Editing a minibinder against a Fido domain-containing protein

The target was a Fido domain-containing protein from Lactobacillaceae: MNEQAEESYLQQLLVDAKKSATEKSIELMYHLMCNQIFWDGNKRTATLIANKYMIDNGIGLINIPLDYWAEWNQLIADYYYDNDMCKLKEWTYKVGIQGIDTYQRK

The starting minibinder was: SEKDEVKEDFKEHKPNMNIEEKEALLMQLRRLMSVVRLLNRLASKNPPSEAGKEFDKMLEELLEEQMKEIEEAIKASN

Predicted structure:
Amino acid sequence: MNEQAEESYLQQLLVDAKKSATEKSIELMYHLMCNQIFWDGNKRTATLIANKYMIDNGIGLINIPLDYWAEWNQLIADYYYDNDMCKLKEWTYKVGIQGIDTYQRK
Amino acid sequence: SEKDEVKEDFKEHKPNMNIEEKEALLMQLRRLMSVVRLLNRLASKNPPSEAGKEFDKMLEELLEEQMKEIEEAIKASN
């Protein structure tokens, strides 16, 4: 992984005013998960780091319920294959965001 | 899940890595730690909650423990 290219990507993502903090967190998670050498801990560490961002912004947590893990793994594999994060992000937003108690409607 | 289960996944699901793969993983973990530090700098605009401080400590300790374990495994291979 090129250190300067990674830092530039992350800064551009995290300052993007057109994306919600939740979308940034999800995108951060999958970027970290999928731009590393293969390692069984990739999902767990990427999720923890994304949740640090969620907690810092007070917007809940990313937590994929255990019953969804088979589907999650398949969607991650699909993303690895087609390099298109859109389906994975939408799915994660629908089933993996917990503890959001916002007064604002979605 | 529980912290012990997280540690078990790190240990039980690793393939047999050669030294070069272990060194690459160590560099990845250092990069992840740099990401955590970048997020800390961005969060300085909002005061951290006590829960946030506890989570930050836990996250950094887990990454440091994993890095140390891999460093020790590399050293034992020499």

All structures and binding effects here were computed rather than measured, so experiments might show something different.

1. In comparison to the starting design, the binder carrying H13→S + Q66→M showed a predicted gain in affinity. In the binder's first helix, H13 had rested against target D40, whereas the smaller serine only grazed D40 and W39. In the third helix, methionine kept glutamine's contact with target W39, plausibly offering the ring a more hydrophobic partner. Binder E5 also gained a salt bridge to target R44. Neither edit could be credited alone, and both were carried forward as the running best.

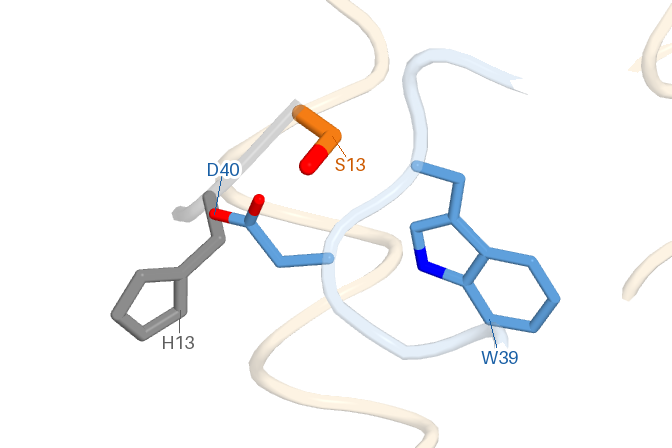
H13→S near target W39 and D40, with the old binder overlaid on the new pose, the old side chain gray, the new one orange and target residues blue. Only one of the repeated predictions is pictured each time, with dashes for its possible hydrogen bonds; the discussion ignores those that don't recur across predictions.

2. Relative to the running best, L39→Y + N46→G was predicted to bind far worse. Binder L39, in the second helix, had lain against target K52 and Y53, while loop residue N46 had no steady contact. The variant could not be placed reliably on the target. Tyrosine may have been too bulky for the leucine's site, though a glycine-loosened loop could also have contributed.

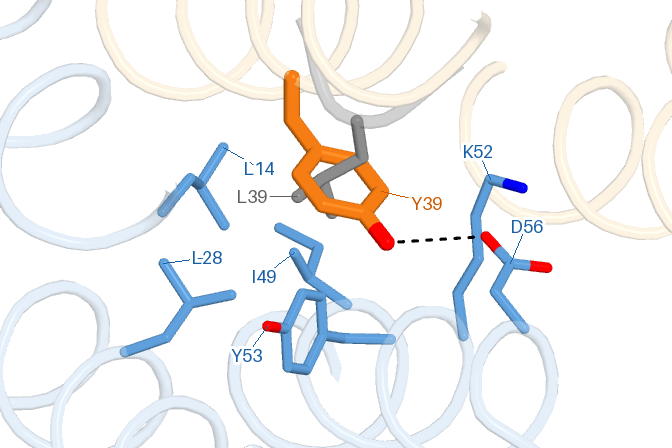
L39→Y among target L14, L28, K52 and Y53.

3. For E21→D + V35→A, the computed result was rough parity with the running best. Both edits were in the second helix, where position 21 made no lasting contact before or after. Valine at 35 had touched target L10, and alanine touched target L32 instead. A smaller nonpolar side chain therefore seemed tolerable on this hydrophobic patch, but neither edit was kept.

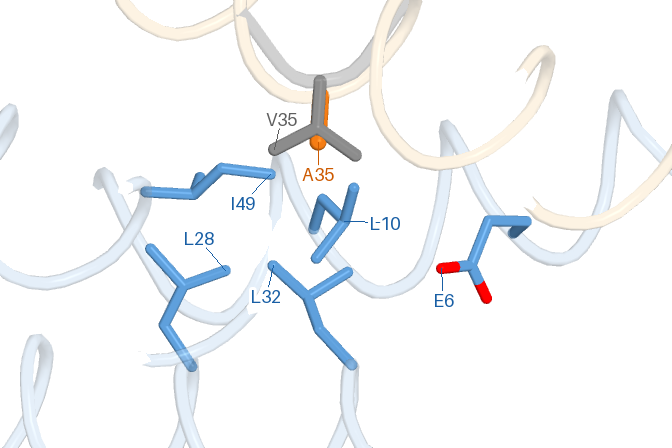
V35→A beside target L10, L28, L32 and I49.

4. The D9→G + L32→K variant was expected to bind far less avidly than the running best. Binder D9 had formed a salt bridge from the first helix to target R44, and binder L32, in the second, had nestled among target L32, T45 and I49. No dependable bound structure emerged. Either edit could have been responsible: glycine removed a charge pair and tends to weaken helices, while lysine brought charge to a largely nonpolar site.

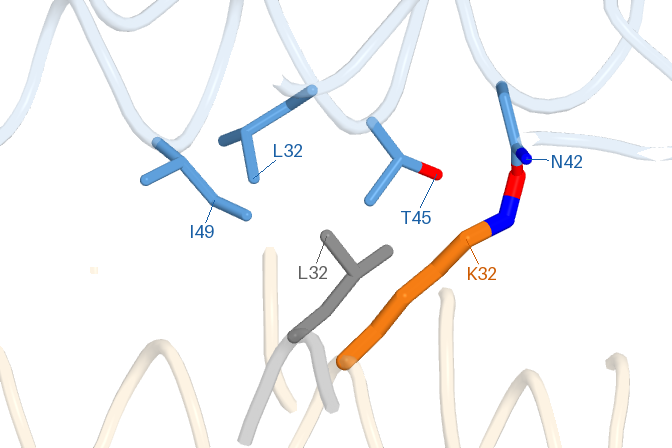
Binder L32→K near target L32, N42, T45 and I49.

5. The bottom line on V6→M + V35→F was much poorer predicted binding. In the first helix, position 6 traded target W39 and R44 for T45 and L48, and nearby binder D9 lost contact with target G41. Phenylalanine at 35 kept target L10 and added L28, L32 and I49. Those extra hydrophobic contacts did not explain the loss, although crowding by either larger side chain was possible.

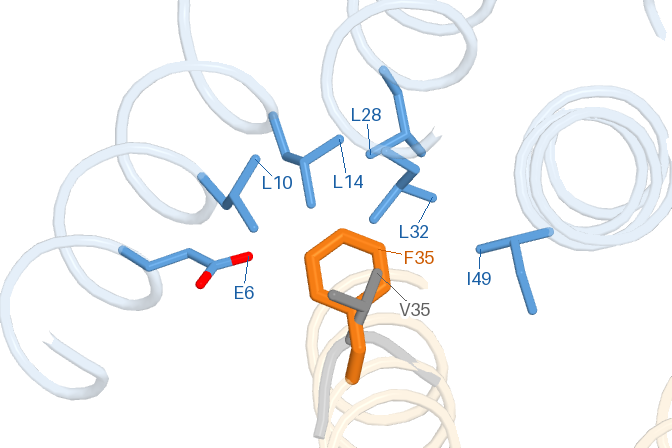
V35→F among target L10, L28, L32 and I49.

6. In the predictions, L38→V + F55→V looked like a far worse binder than the running best. Binder L38, in the second helix, had met target L10, and F55, in the third, had spread across target L48, N51, K52 and I55. The variant's placement was uncertain. Valine is shorter than either residue and less suited to helices, so lost surface coverage and weaker helices were both plausible causes.

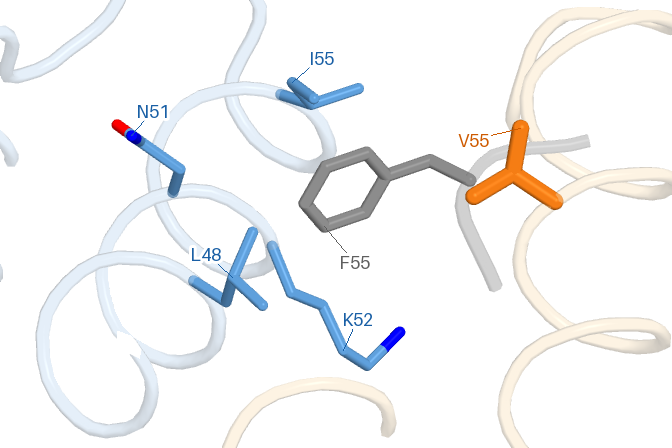
F55→V overlaid on the earlier design's pose, with target L48, N51, K52 and I55.

7. Compared with the running best, the binder carrying L25→F + L29→M showed essentially no change in predicted affinity. In the second helix, L25 had leaned on target W39 and L29 had just brushed it, but neither replacement held a steady contact. Binder V6, F10 and M17 lost their contacts with that tryptophan too. The contacts did not reveal why this cost so little, and the edits were set aside.

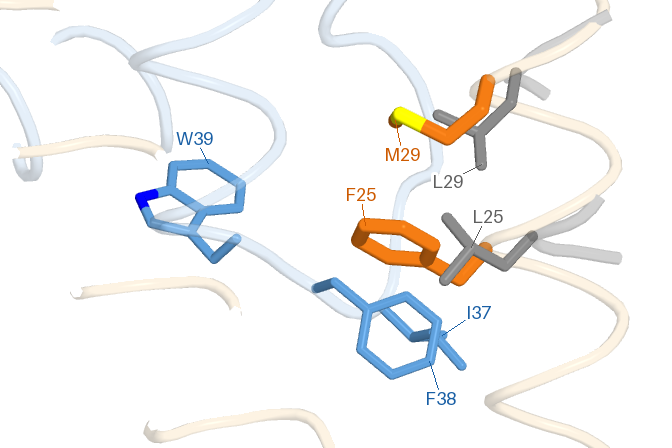
L25→F + L29→M near target I37, F38 and W39.

8. Relative to the running best, F10→L + M66→Y was modelled as binding about the same. Both positions faced target W39. Leucine at 10, in the first helix, only skimmed the ring that phenylalanine had rested on, while tyrosine at 66 preserved methionine's contact. As in the previous trial, the exact packing around this tryptophan seemed forgiving, though opposing effects could have cancelled. The running best was unchanged.

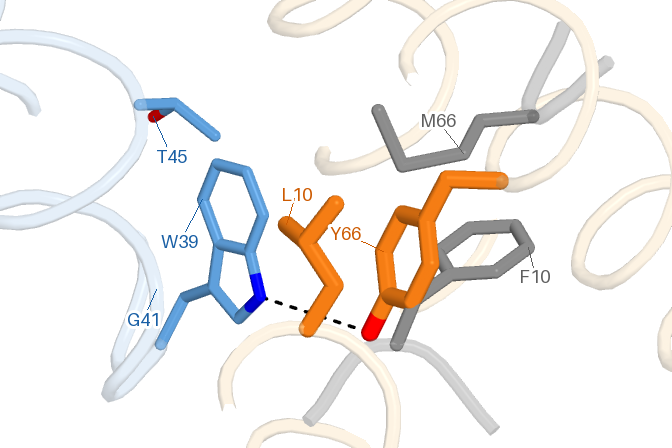
F10→L + M66→Y around target W39, G41 and T45.

9. For A24→K + S34→R, the computed result was a gain in binding over the running best. These short second-helix residues had scarcely reached target I37 and E3, respectively. Lysine now lay against I37, and arginine lay against E3 and formed a salt bridge with it. Longer reach and a complementary charge probably helped, although the two edits were not separated. Both were carried forward.

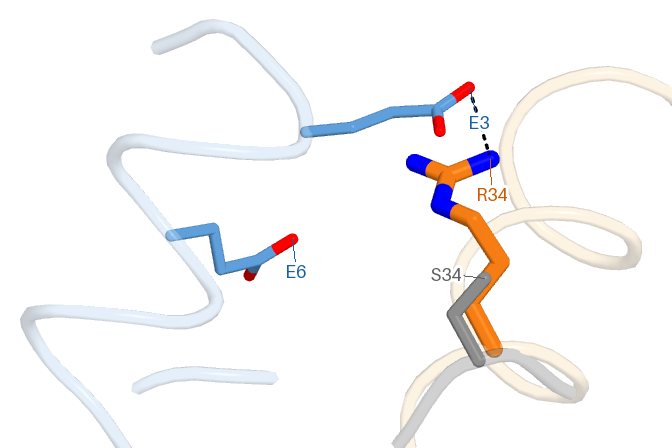
S34→R beside target E3 and E6.

10. The E5→L + R31→G variant was predicted to bind less avidly than the running best. Leucine at 5, in the first helix, still touched target R44 but could not keep the salt bridge. In the second helix, R31 had paired with target E6 and hydrogen-bonded to target H31 and the backbone of target L32, and glycine retained none of this. Losing these polar interactions was a likely cause, and the edits were dropped.

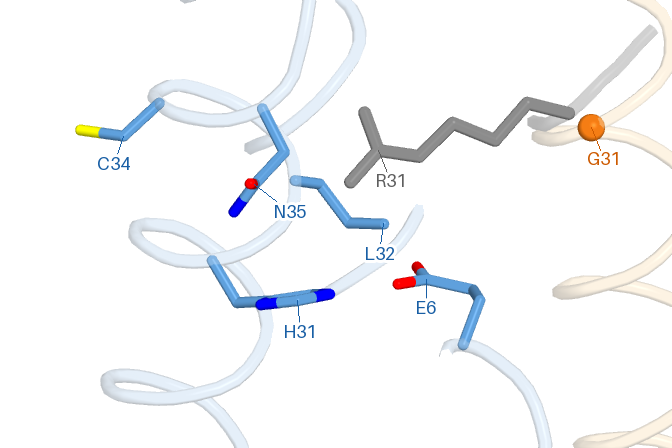
R31→G near target E6, H31, L32 and C34.

11. The verdict on A43→F + L59→Y was much poorer computed binding. Binder A43, late in the second helix, had sat against target D56, and L59, in the third, against target I49 and K52. No trustworthy complex was obtained for the variant. One or both aromatic rings may have needed more room than these sites offered.

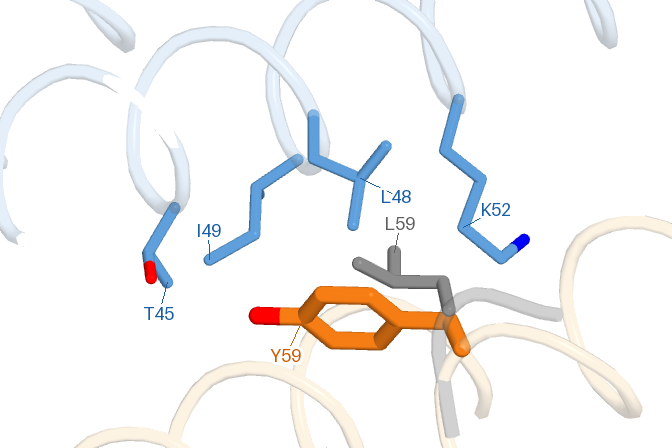
L59→Y among target T45, L48, I49 and K52.

12. As modelled, L59→F + M66→L looked like a far worse binder than the running best. Phenylalanine at 59 kept target I49 but exchanged K52 for T45 and L48, and leucine at 66 lost touch with target W39. Over in the second helix, binder Q28 and R31 each lost hydrogen bonding to part of the target backbone. This suggested that the larger ring had nudged the binder out of position, though the edit at 66 could have shared the blame.

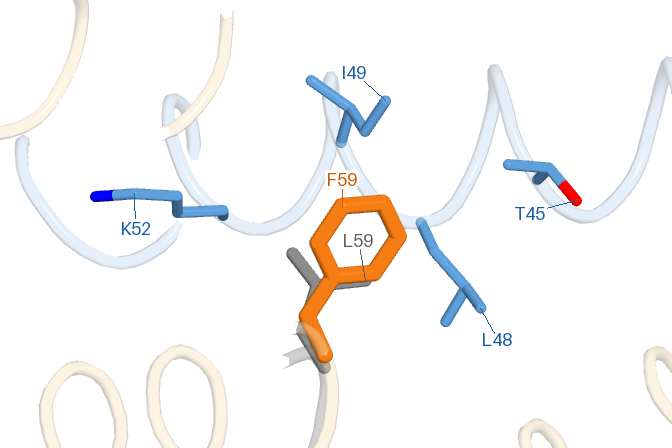
L59→F with target T45, L48, I49 and K52.

13. Against the running best, the binder carrying L39→A + R41→Y showed a large loss of predicted affinity. In the second helix, L39 had contacted target L28, K52 and Y53, and R41 had formed a salt bridge with target E7. The variant had no convincing bound arrangement. Alanine presumably left a gap, and tyrosine could not supply the positive charge. Together with trial 2, this hinted that position 39 suited something leucine-sized.

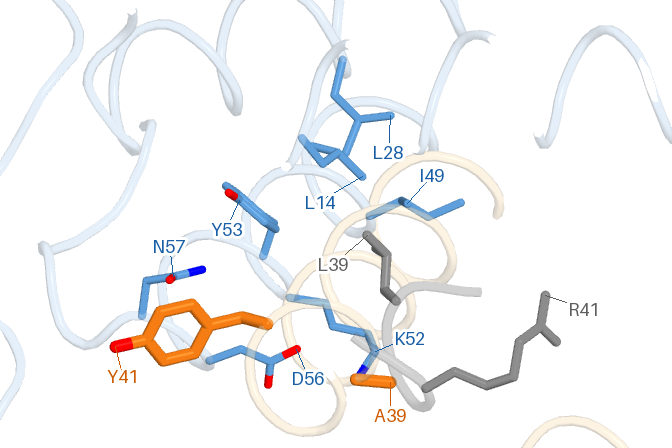
L39→A + R41→Y overlaid on the earlier design's pose, with target L14, L28, K52 and Y53.

14. Relative to the running best, D9→E + K24→R + F55→Q was expected to bind far worse. Glutamate at 9 kept the salt bridge to target R44 and hydrogen-bonded to the backbone of target G41, but brought its negative charge close to target D40. Arginine at 24 made only glancing contact with target I37. Glutamine at 55 retained target I55 while giving up L48, N51 and K52. Loss of the ring was a reasonable suspect, as in trial 6, with charge repulsion possibly adding to it.

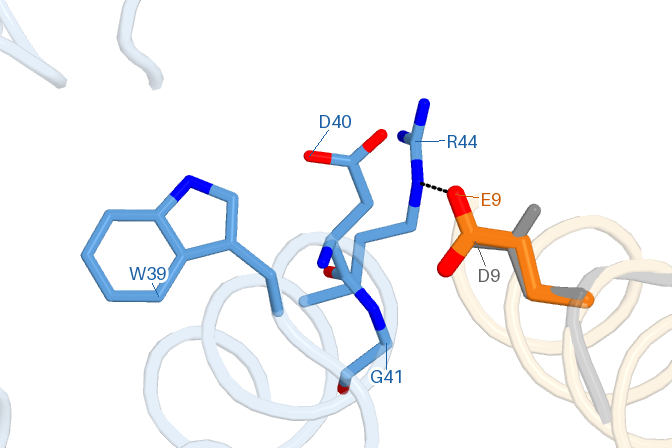
D9→E near target W39, D40, G41 and R44.

15. For L59→F + L62→F, the predicted result was a large loss of binding relative to the running best. In the third helix, L59 had fitted against target I49 and K52, while L62 had only just reached target L48. The variant could not be positioned with confidence. Rings on successive helical turns may have overfilled the space, consistent with the other aromatic edits at 59.

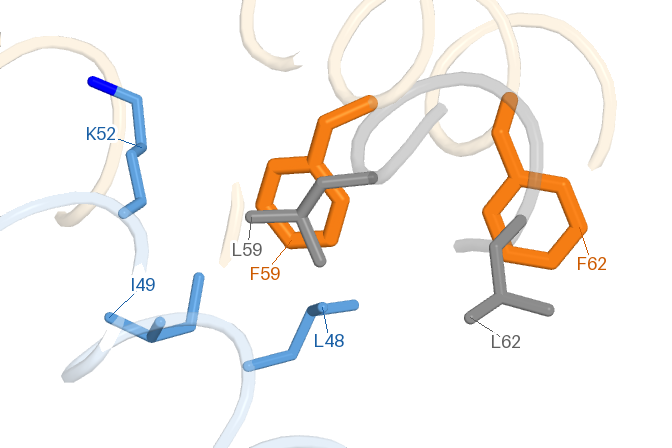
L59→F + L62→F beside target L48, I49 and K52.

16. The A51→Y + F55→Y + S77→A variant was predicted to bind more avidly than the running best. All three edits lay in the third helix. Tyrosine at 51 reached target I55, where alanine had made no steady contact. Tyrosine at 55 preserved the ring's contacts with target L48, N51, K52 and I55 and added a hydrogen bond to the L48 backbone. Position 77 stayed out of the interface, making the tyrosines the likelier contributors, though neither was tested alone. All three edits were carried forward.

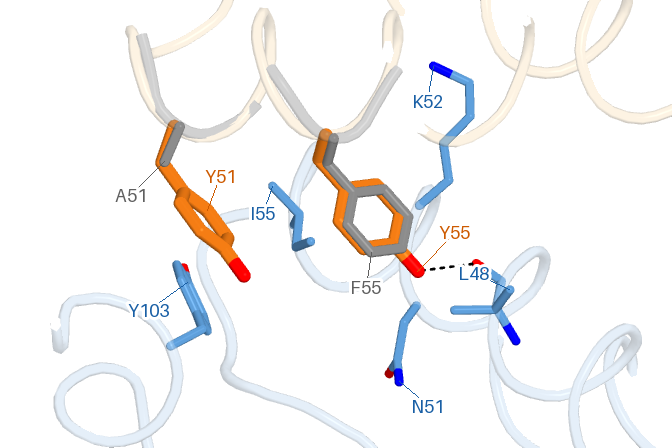
A51→Y + F55→Y near target L48, N51, K52, I55 and Y103.

17. The upshot of K24→R + L38→F was that predicted binding stayed about the same. Arginine at 24 kept target I37 but lost Q36. Phenylalanine at 38 kept target L10 and Q11 and also reached E7 and L14. That site apparently had room for a ring, but the broader contact brought no net benefit in this pairing, and neither edit was retained.

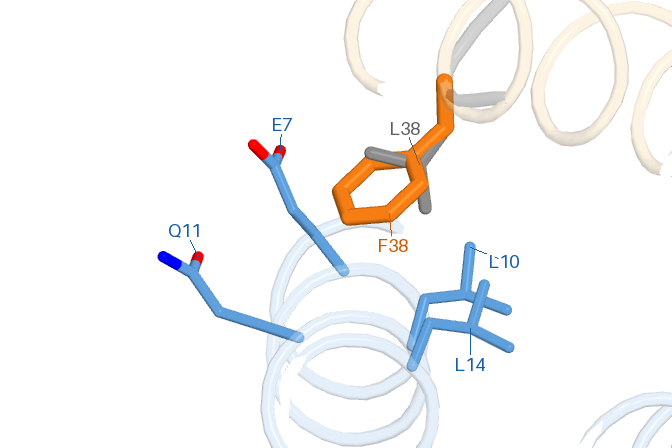
L38→F among target E7, L10, Q11 and L14.

18. By prediction, R34→N + Y55→I looked like a far worse binder than the running best. Binder R34 had supplied the salt bridge to target E3, and Y55 had provided broad packing plus the hydrogen bond to target L48. With no reliable placement, the new contacts were unknown. Asparagine lacked the charge and isoleucine lacked both ring and hydroxyl, so two separate anchors may have gone at once.

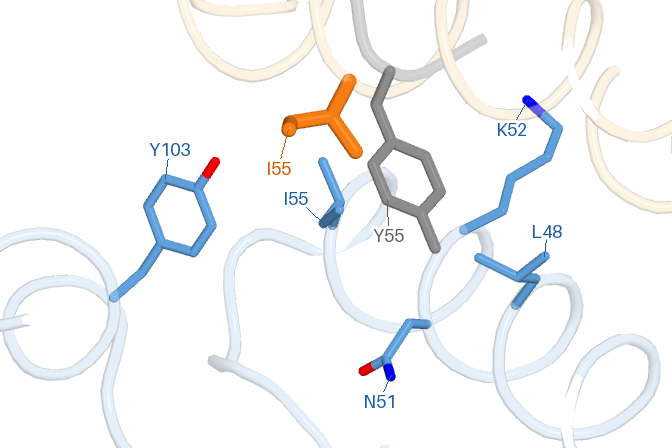
Y55→I beside target L48, N51, K52 and I55.

19. In comparison to the running best, the binder carrying E5→D + M17→V + L59→Q showed a large drop in computed affinity. Binder E5 had touched target R44, loop residue M17 had touched target I37 and W39, and L59 had covered target L48, I49 and K52. The variant's bound structure was unresolved. Shortening the first two side chains may have cost reach, while polar glutamine probably suited the hydrophobic patch poorly.

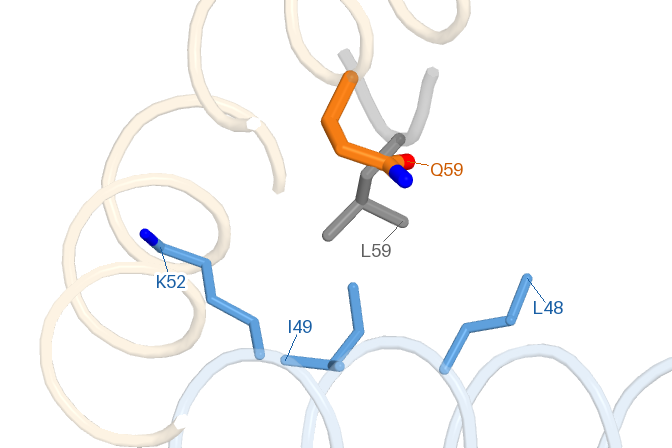
L59→Q overlaid on the earlier design's pose, with target L48, I49 and K52.

The best design overall came from trial 16 and carried H13→S + A24→K + S34→R + A51→Y + F55→Y + Q66→M + S77→A. It was predicted to bind far better than the starting design, with a confidently modelled interface.

Its sequence was: SEKDEVKEDFKESKPNMNIEEKEKLLMQLRRLMRVVRLLNRLASKNPPSEYGKEYDKMLEELLEEMMKEIEEAIKAAN

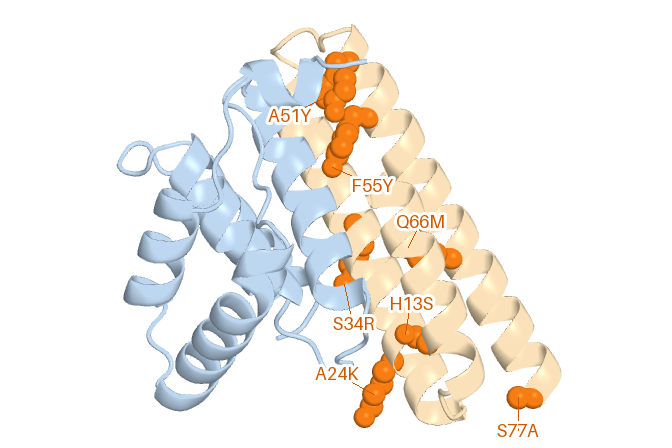
The whole final complex, with the target pale blue, the binder pale orange and side chains that differ from the start shown as orange spheres.

Taken together, the predictions favored a binder with moderately sized nonpolar side chains at the center of its interface. Binder L32, V35, L39 and L59 covered the helical face formed by target L10, L28, L32, L48, I49, K52 and Y53. Alongside them, the preference was for an aromatic ring at binder position 55, where tyrosine could also hydrogen-bond to the target backbone, with binder Y51 extending the contact onto target I55.

Around that center, the predictions favored complementary charges. Binder R31, R34 and R41 met target E6, E3 and E7, respectively, with R31 also hydrogen-bonding to the target backbone. Binder E2 and D9 paired with target R44, and binder D56 with target K52. There appeared to be more freedom in the packing around target W39, and room for alanine at binder position 35 or phenylalanine at 38.

The changes to avoid, by these predictions, were aromatic or polar residues at binder position 59, loss of the ring at 55, much larger or smaller residues at 39, a bulky ring at 35, charge at 32 and removal of the surrounding salt bridges. Because every trial combined edits, these remained inferences, best supported at positions 55 and 59, where the same pattern recurred with different accompanying edits.